The target was a DUF721 domain-containing protein from the Bacteroidota/Chlorobiota group, and the sequence studied may be one domain of it. The binder was a nanobody, a single antibody domain that meets its target mainly through three loops, CDR1, CDR2 and CDR3. Residues were numbered sequentially along each chain as shown.

Target sequence: MAKRTQRYKKVLQIDKILGDVVENIVDKKKSPLLRIEMAWNNALSSAIAKNCTPERFRRGVLTVKCTNSIWKSEMLFYKDELIERINKELGEELIKDIFFV

Starting binder sequence: QVQLQESGGGLVQAGGSLRLSCAASGRSPIFLAMGWFRKAPGKEREFVAAIYMPGNITYYADSVKGRFAFSRDNAKNTVYLQMNSLKPEDTAVYYCVANDEELDDLFDENQYKYWGQGTQVTVSS

Here is the predicted structure of the unmutated complex.
Amino acid sequence: MAKRTQRYKKVLQIDKILGDVVENIVDKKKSPLLRIEMAWNNALSSAIAKNCTPERFRRGVLTVKCTNSIWKSEMLFYKDELIERINKELGEELIKDIFFV
Amino acid sequence: QVQLQESGGGLVQAGGSLRLSCAASGRSPIFLAMGWFRKAPGKEREFVAAIYMPGNITYYADSVKGRFAFSRDNAKNTVYLQMNSLKPEDTAVYYCVANDEELDDLFDENQYKYWGQGTQVTVSS
């Protein structure tokens, strides 16, 4: 739910100099979905992030909710590239597939 | 750094056709819009055509409608401009443009963050 995601994002905006240590500790304690949401928002433009949002992650499959069928179709065109970009941002091959709804 | 690479320019006789291509090189973002502007000697740079990627919505300058056709390749971030019935007035350097955020006005050159180096199109009479 967006409420928890917003609080978590604010925690990660701590002082950049001291934040490296805090970010490493937080990263190790986060759920996979929260790590993916952060990577998604960091790796993609604000227009994409606004219209297509990670919603659930289970057994290597990320569910992404799109605002309409036009955005769903556009993101399907980029599915393999999205997997590659987000996994690279995560530093591991966590996502195996994306399901757009 | 993102670089847009135009190709397909050249010399053609009036009434002829050319097809311009534009592809991003390097690590490009996912573009939401791509387009073409042109600069002719003695004229200000002007809008030619653009595509808004979600929904494949195309836009054309009045001077090129019915003669130019914009299309998107199956390859990501690659577009084409088919230019038919070329006139000497179409002689210009054609610039590929792109943006990775939403645009208010696809006709406004200042809303495009990425620009190619340009390709010369010369139409002889």
């Amino acid at each position: 739910m967006a409420k928890r995601t917003q609080r978590y994002k604010k925690v990660l905006q701590i002082d950049k100099i001291l934040g490296d240590v805090v970010e490493n500790i937080v990263d190790k304690k986060k759920s996979p979905l929260l790590r993916i949401e952060m990577a998604w928002n960091n790796a993609l433009s604000s227009a994409i992030a606004k219209n297509c949002t990670p919603e659930r992650f289970r057994r290597g499959v990320l569910t992404v909710k799109c605002t309409n069928s036009i955005w769903k179709s556009e993101m399907l065109f980029y599915k393999d590239e999205l997997i590659e970009r987000i996994n690279k941002e995560l530093g591991e091959e966590l996502i195996k597939d994306i399901f757009f709804v | 750094q993102v670089q847009l690479q135009e190709s397909g320019g050249g010399l053609v006789q009036a009434g002829g056709s050319l097809r311009l291509s534009c592809a991003a090189s390097g690590r490009s973002p996912i573009f939401l819009a791509m387009g073409w502007f042109r600069k002719a000697p003695g004229k200000e740079r002007e809008f030619v055509a653009a595509i808004y990627m979600p929904g494949n919505i195309t836009y054309y300058a009045d001077s090129v409608k019915g003669r130019f056709a914009f299309s998107r390749d199956n390859a990501k971030n690659t577009v084409y401009l088919q230019m038919n019935s070329l006139k000497p007035e179409d002689t210009a350097v054609y610039y590929c443009v792109a943006n990775d955020e939403e645009l208010d006005d696809l006709f406004d050159e200042n809303q495009y963050k990425y620009w190619g180096q340009g390709t010369q199109v010369t139409v002889s009479s």

The site on the target joined a short stretch around Ser45, Ser46, Ala47 and Ile48 to helical residues running from Ile70 and Trp71 through Glu74, Phe77 and Tyr78 to Leu82, Arg85 and Lys88. It was therefore greasy at its centre, with charged residues around it. Every structure and every outcome described here was computed; nothing was measured at the bench.

In the starting design, the binder's CDR1 set Ile30 against the target's Ile48 and Tyr78, and Leu32 against Trp71, while the backbone of Ser28 hydrogen-bonded to Arg85. Pro54 in CDR2 also lay on Trp71. In CDR3, the side chain of Glu101 hydrogen-bonded to Ser46 and to the backbone of Ser46 and Ala47, the backbone of Asp100 hydrogen-bonded to Ser45, and Glu102 rested on Ala47. From the framework, Arg72 formed a salt bridge with Glu74. This design was the first incumbent.

The first candidate combined Ser28Thr in CDR1 with Glu102Pro in CDR3. The result was a predicted loss, and the incumbent stayed. Ser28 had offered its backbone to the target's Arg85, and Glu102 had touched Ala47. The candidate's pose was too uncertain to show what became of either contact, so the loss could not be explained or assigned to one change.

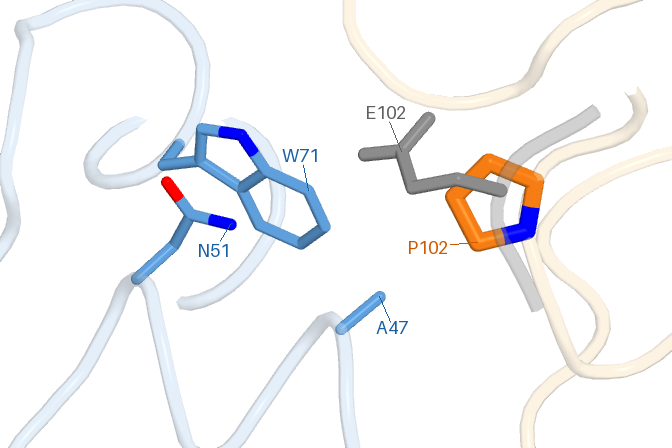
Glu102Pro near the target's Ala47, Asn51 and Trp71, with the old side chain in gray, the new one in orange and the target's residues in blue. In every panel, a dashed line is a polar contact in that particular model; some don't hold up in repeat predictions, and the text doesn't count them.

Next came Ile30Val and Leu32Ile in CDR1, with Glu102Ile in CDR3. Together they brought a large predicted loss and were dropped. Ile30 had filled space against the target's Ile48 and Tyr78, and Leu32 had covered Trp71. No trustworthy contacts could be read for the replacements. All three new residues were greasy, so lost greasiness in CDR1 was not the issue; altered size and shape there may have been.

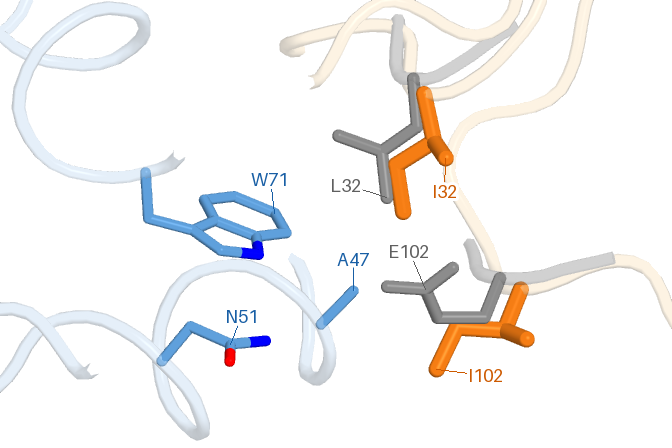
Glu102Ile and Leu32Ile, laid onto the earlier design's pose, near the target's Ala47, Asn51 and Trp71.

Ser28Ile and Ile30Pro, both in CDR1, followed. This pair was predicted to diminish binding greatly, and neither change was kept. The incumbent's Ile30 lay on the target's Ile48 and Tyr78, beside the backbone bond from Ser28 to Arg85. Proline is smaller and more rigid than isoleucine, which may have suited that greasy patch poorly, though the model gave no dependable pose and Ser28Ile could have contributed.

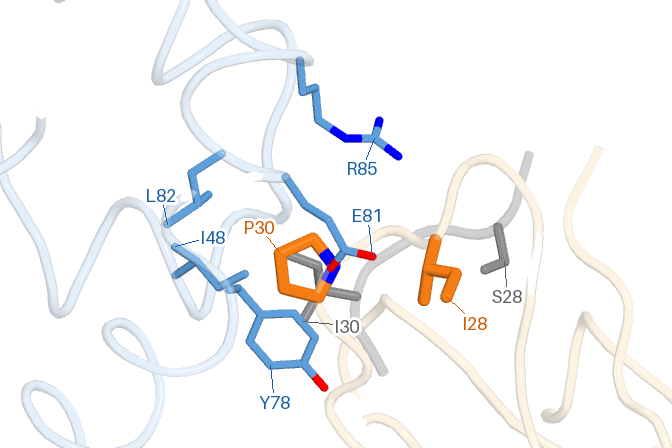
Ser28Ile and Ile30Pro near the target's Ile48, Tyr78, Glu81, Leu82 and Arg85.

Another candidate joined Ser28Thr in CDR1, Asn56Ser in CDR2 and Leu106Tyr in CDR3. It gave a predicted gain, and all three changes were carried into a new incumbent. Thr28 kept the backbone hydrogen bond to the target's Arg85. Positions 56 and 106 had no steady target contact before or after. Elsewhere, the binder's Asn74 came to rest on Phe77, while Arg72 lost a hydrogen bond to Tyr78 and Lys76 moved off Phe77. This mixed exchange did not explain the gain.

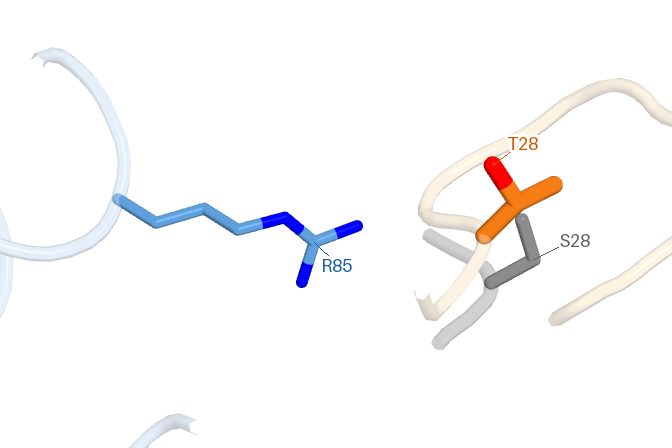
Ser28Thr near the target's Arg85.

Tyr52Leu in CDR2 was then paired with Asp100Ser in CDR3. A large predicted loss resulted, and the incumbent was retained. Ser100 preserved the backbone hydrogen bond to the target's Ser45, but Leu52 lost the light touch that Tyr52 had made on Trp71. Met53 and Pro54 picked up contacts with Glu74, and Pro54 also reached Ile70, without rescuing the design. Losing tyrosine's large aromatic side chain beside Trp71 is one plausible reason.

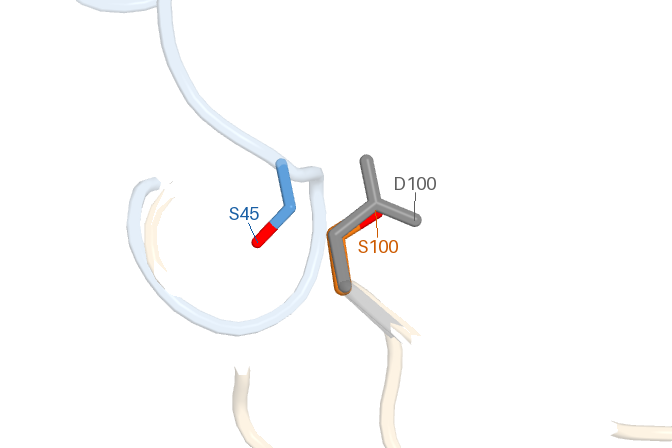
Asp100Ser near the target's Ser45.

The following candidate carried Tyr52His and Met53Leu in CDR2 and Glu101Trp in CDR3. Binding was predicted to fall sharply, so none of the three was adopted. In the incumbent, Glu101 sat against the target's Ser45 and Ser46 and hydrogen-bonded to Ser46 and to the backbone of Ser46 and Ala47. Tryptophan is far bulkier and has no carboxylate, so it probably could not stand in for that network. The new contacts remained unresolved, and the CDR2 changes may have added to the damage.

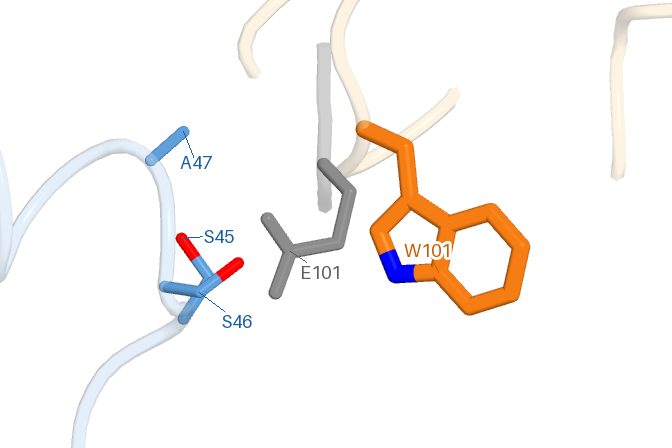
Glu101Trp near the target's Ser45, Ser46 and Ala47.

In CDR3, Asp100Ala was combined with Glu102Pro. The pair was predicted to boost binding, and both changes entered the new incumbent. Ala100 only grazed the target's Ser45, and the backbone hydrogen bond there was gone, yet Pro102 still lay on Ala47. Ile30 now also reached Arg85, while Arg27 drew away from Lys88. A compact, uncharged proline may suit small, nonpolar Ala47, but Glu102Pro had earlier appeared in a losing pair, so its partner or the altered background may matter.

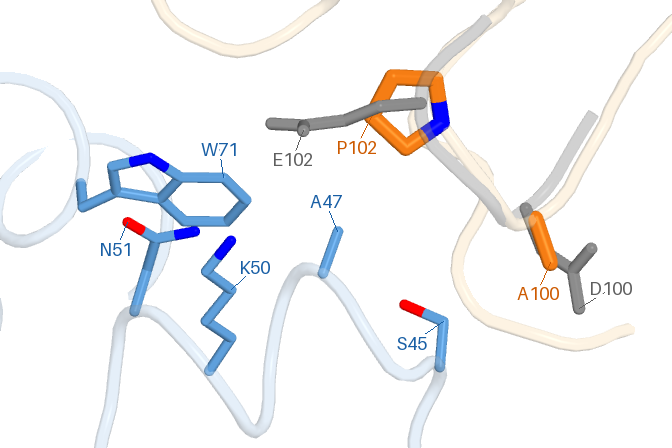
Asp100Ala and Glu102Pro near the target's Ser45, Ala47, Lys50, Asn51 and Trp71.

Thr28Trp and Phe31Ile in CDR1 were tried with Met53Arg in CDR2. The outcome was a large predicted loss, leaving the incumbent in place. Thr28 had given a backbone hydrogen bond to the target's Arg85, Phe31 had skimmed Tyr78, and Met53 had lain close to Glu74. Tryptophan's bulk may have crowded position 28. With no reliable pose, the separate effects could not be untangled.

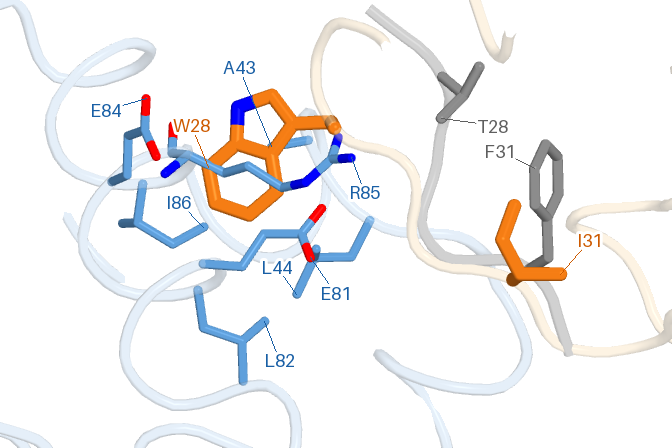
Thr28Trp and Phe31Ile, laid onto the earlier design's pose, near target residues including Glu81, Leu82 and Arg85.

A further candidate introduced Ile30Lys in CDR1 and Glu101Leu in CDR3. Together they produced a large predicted loss and were discarded. Ile30 had nestled among the target's Ile48, Tyr78, Leu82 and Arg85, and Glu101 had held its hydrogen bonds at Ser46 and Ala47. Leucine's side chain cannot hydrogen-bond, which probably cost the second cluster its polar anchor. The candidate's own contacts were too uncertain to read, and Ile30Lys may share the blame.

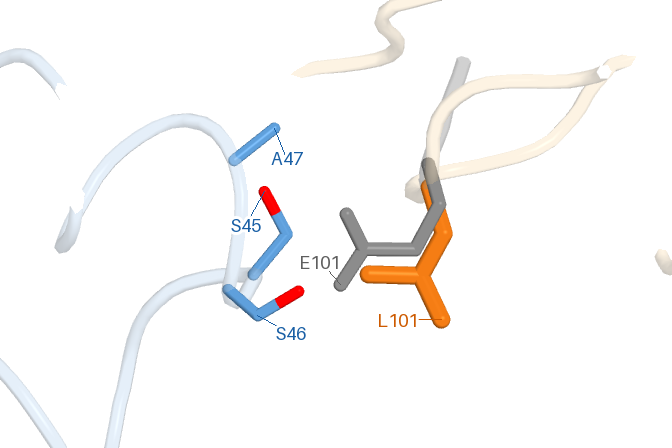
Glu101Leu, laid onto the earlier design's pose, near the target's Ser45, Ser46 and Ala47.

Pro29Phe in CDR1 and Pro54Ile in CDR2 came next. They led to a predicted loss, and the incumbent stood. Phe29 settled on the target's Arg85, where Pro29 had made only slight contact, and Ile54 spread from Trp71 to Ile70 and Glu74. Arg27 also formed a salt bridge with Glu84. Against this, Ile30 left Arg85 and Leu32 left Ile48. Bulky Phe29 may have disturbed its CDR1 neighbours, outweighing the added contacts.

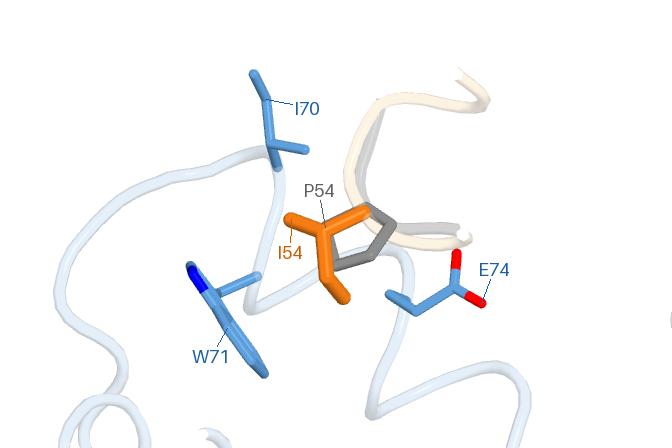
Pro54Ile near the target's Ile70, Trp71 and Glu74.

Pro29Val in CDR1 was then joined to Tyr52Arg in CDR2. Here too the prediction was a large loss, and neither change survived. Val29 brushed the target's Arg85 much as Pro29 had, but Arg52 lost the touch on Trp71 and Ile30 let go of Arg85. Met53 gained Glu74, and Pro54 gained Ile70. The absence of an aromatic residue at position 52 may again have counted against the design.

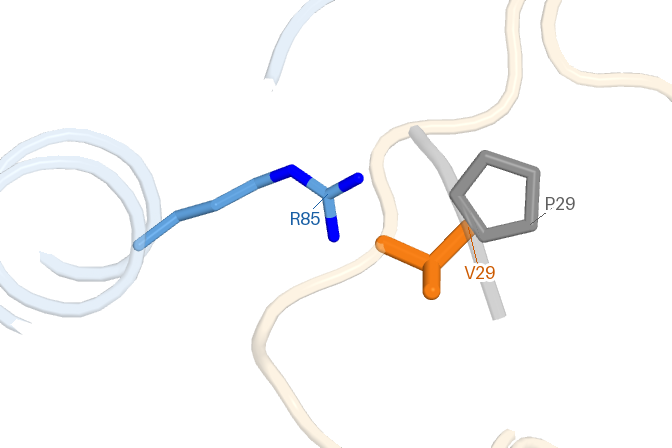
Pro29Val near the target's Arg85.

Leu32Pro in CDR1 accompanied Gly55Ala in CDR2. Predicted binding dropped heavily, and the incumbent was unchanged. Leu32 had covered the target's Ile48 and Trp71, while Gly55 had come just within reach of Ile70. Proline offers a smaller greasy surface than leucine, a likely handicap against Trp71. The model did not settle on a pose that could test this, or exclude a part for Gly55Ala.

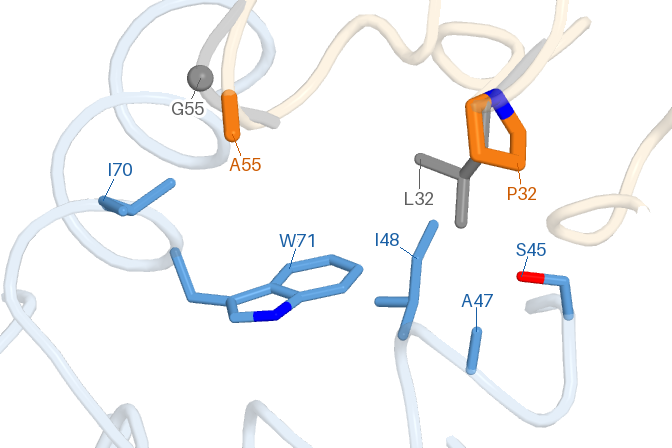
Leu32Pro and Gly55Ala, laid onto the earlier design's pose, near target residues including Ile48, Ile70 and Trp71.

Pro29Leu and Phe31Leu in CDR1 were combined with Pro54Glu in CDR2. A large predicted loss followed, and all three were rejected. Pro54 had rested on the target's Trp71, while Pro29 and Phe31 had made only marginal contact with Arg85 and Tyr78. Glutamate would bring negative charge to a surface that includes Glu74, so repulsion may have contributed, although the contacts themselves stayed undefined.

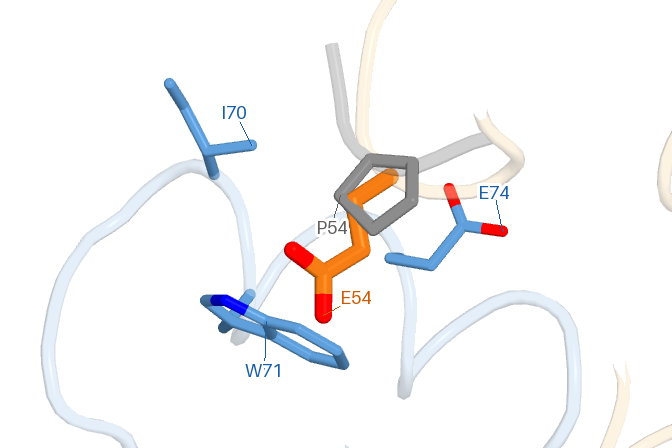
Pro54Glu, laid onto the earlier design's pose, near the target's Ile70, Trp71 and Glu74.

The next set was Thr28Val and Leu32Phe in CDR1 with Gly55Asn in CDR2. It was predicted to diminish binding greatly, so the incumbent held. Leu32 had fitted against the target's Ile48 and Trp71. Phenylalanine is also greasy but larger, and may have been too big for the space. No firm contacts emerged to confirm that, and the other two changes could also have mattered.

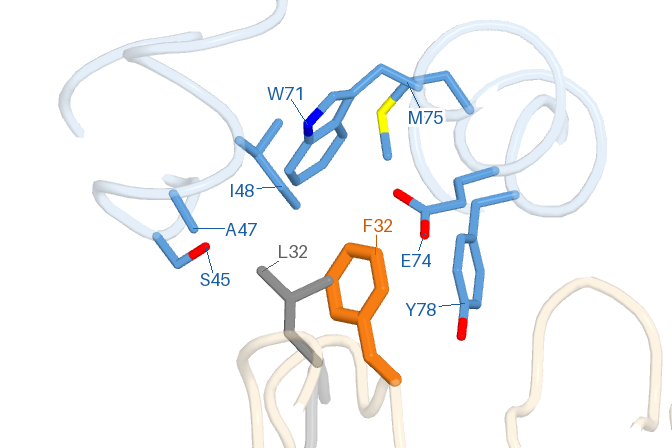
Leu32Phe near target residues including Ile48, Trp71, Glu74 and Tyr78.

Ile30Thr in CDR1 was paired with Pro102Leu in CDR3. The effect was a large predicted loss, and both were set aside. Ile30 had lain among the target's Ile48, Tyr78, Leu82 and Arg85, and Pro102 on Ala47. Threonine is smaller and more polar than isoleucine, so it probably filled the greasy patch less well. How far Pro102Leu added to the loss could not be told from an unreliable pose.

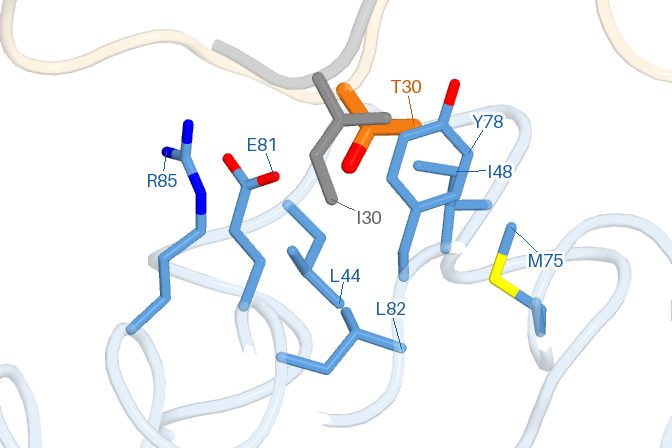
Ile30Thr, laid onto the earlier design's pose, near target residues including Ile48, Tyr78, Leu82 and Arg85.

Two neighbouring CDR3 changes, Ala100Pro and Glu101Arg, made up another candidate. It suffered a large predicted loss and did not replace the incumbent. Ala100 had made only a faint contact with the target's Ser45, whereas Glu101 had carried the hydrogen bonds to Ser46 and Ala47. Arginine is longer and reverses the charge, which may have broken that arrangement, but the uncertain pose left the role of Ala100Pro open.

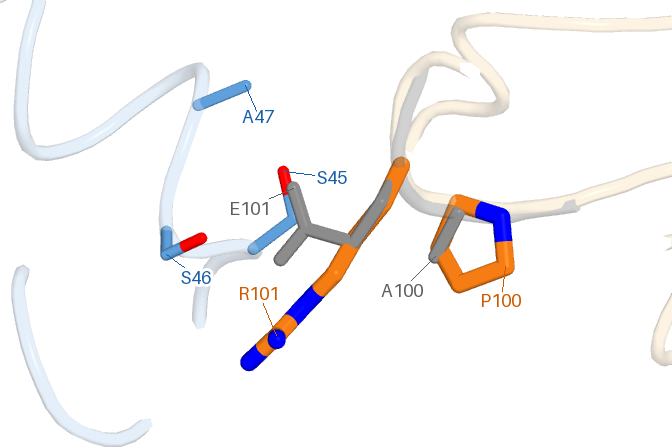
Ala100Pro and Glu101Arg, laid onto the earlier design's pose, near the target's Ser45, Ser46 and Ala47.

Thr28Gly in CDR1 was tested with Asp108Asn in CDR3. This pair yielded a predicted gain, and both changes were accepted. Gly28 kept the hydrogen bond to the target's Arg85, as a backbone contact can without any side chain. Asn108, like Asp108, had no steady target contact. Arg27 returned to Lys88, but two positive charges side by side are no obvious advantage, so the contacts left the gain largely unexplained.

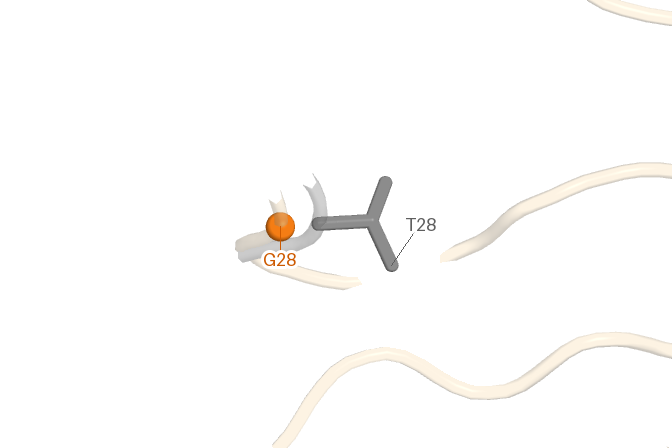
Thr28Gly, with no target residue close enough to be drawn.

That last incumbent was the best design overall, with a large predicted gain over the start. It differed by Ser28Gly, Asn56Ser, Asp100Ala, Glu102Pro, Leu106Tyr and Asp108Asn.

Best binder sequence: QVQLQESGGGLVQAGGSLRLSCAASGRGPIFLAMGWFRKAPGKEREFVAAIYMPGSITYYADSVKGRFAFSRDNAKNTVYLQMNSLKPEDTAVYYCVANAEPLDDYFNENQYKYWGQGTQVTVSS

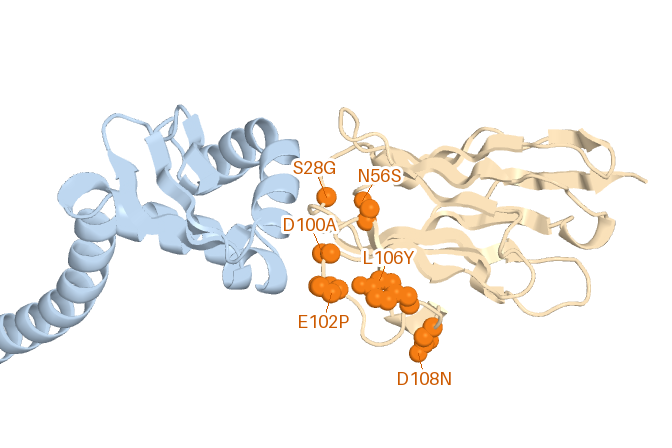
The whole complex of the best design, with the target in pale blue, the binder in pale orange and the side chains that differ from the start as orange spheres.

Taken together, the predictions favored a binder that matched the target's greasy centre and kept its polar contacts at the edge. Ile30 belonged against Ile48, Tyr78, Leu82 and Arg85; valine, proline, lysine and threonine there all appeared in heavily losing candidates. Leu32 suited Ile48 and Trp71, and isoleucine, proline and phenylalanine fared no better in its place. Glu101 was best left as the acidic, hydrogen-bonding residue facing Ser46 and Ala47, since tryptophan, leucine and arginine all accompanied large losses. Tyr52 and Pro54 were best kept beside Trp71, and a negative charge at position 54, near Glu74, was best avoided. Arg72, never varied, supplied a salt bridge to Glu74 worth preserving.

Position 28 needed chiefly its backbone: glycine and threonine occurred in gains, though threonine also occurred in a loss, while isoleucine, valine and tryptophan came only with large losses. At position 102, proline suited Ala47 when alanine was at position 100, whereas isoleucine and leucine appeared only in losing sets. Because these changes were always made in company, each preference remains an inference about a position, not an isolated effect.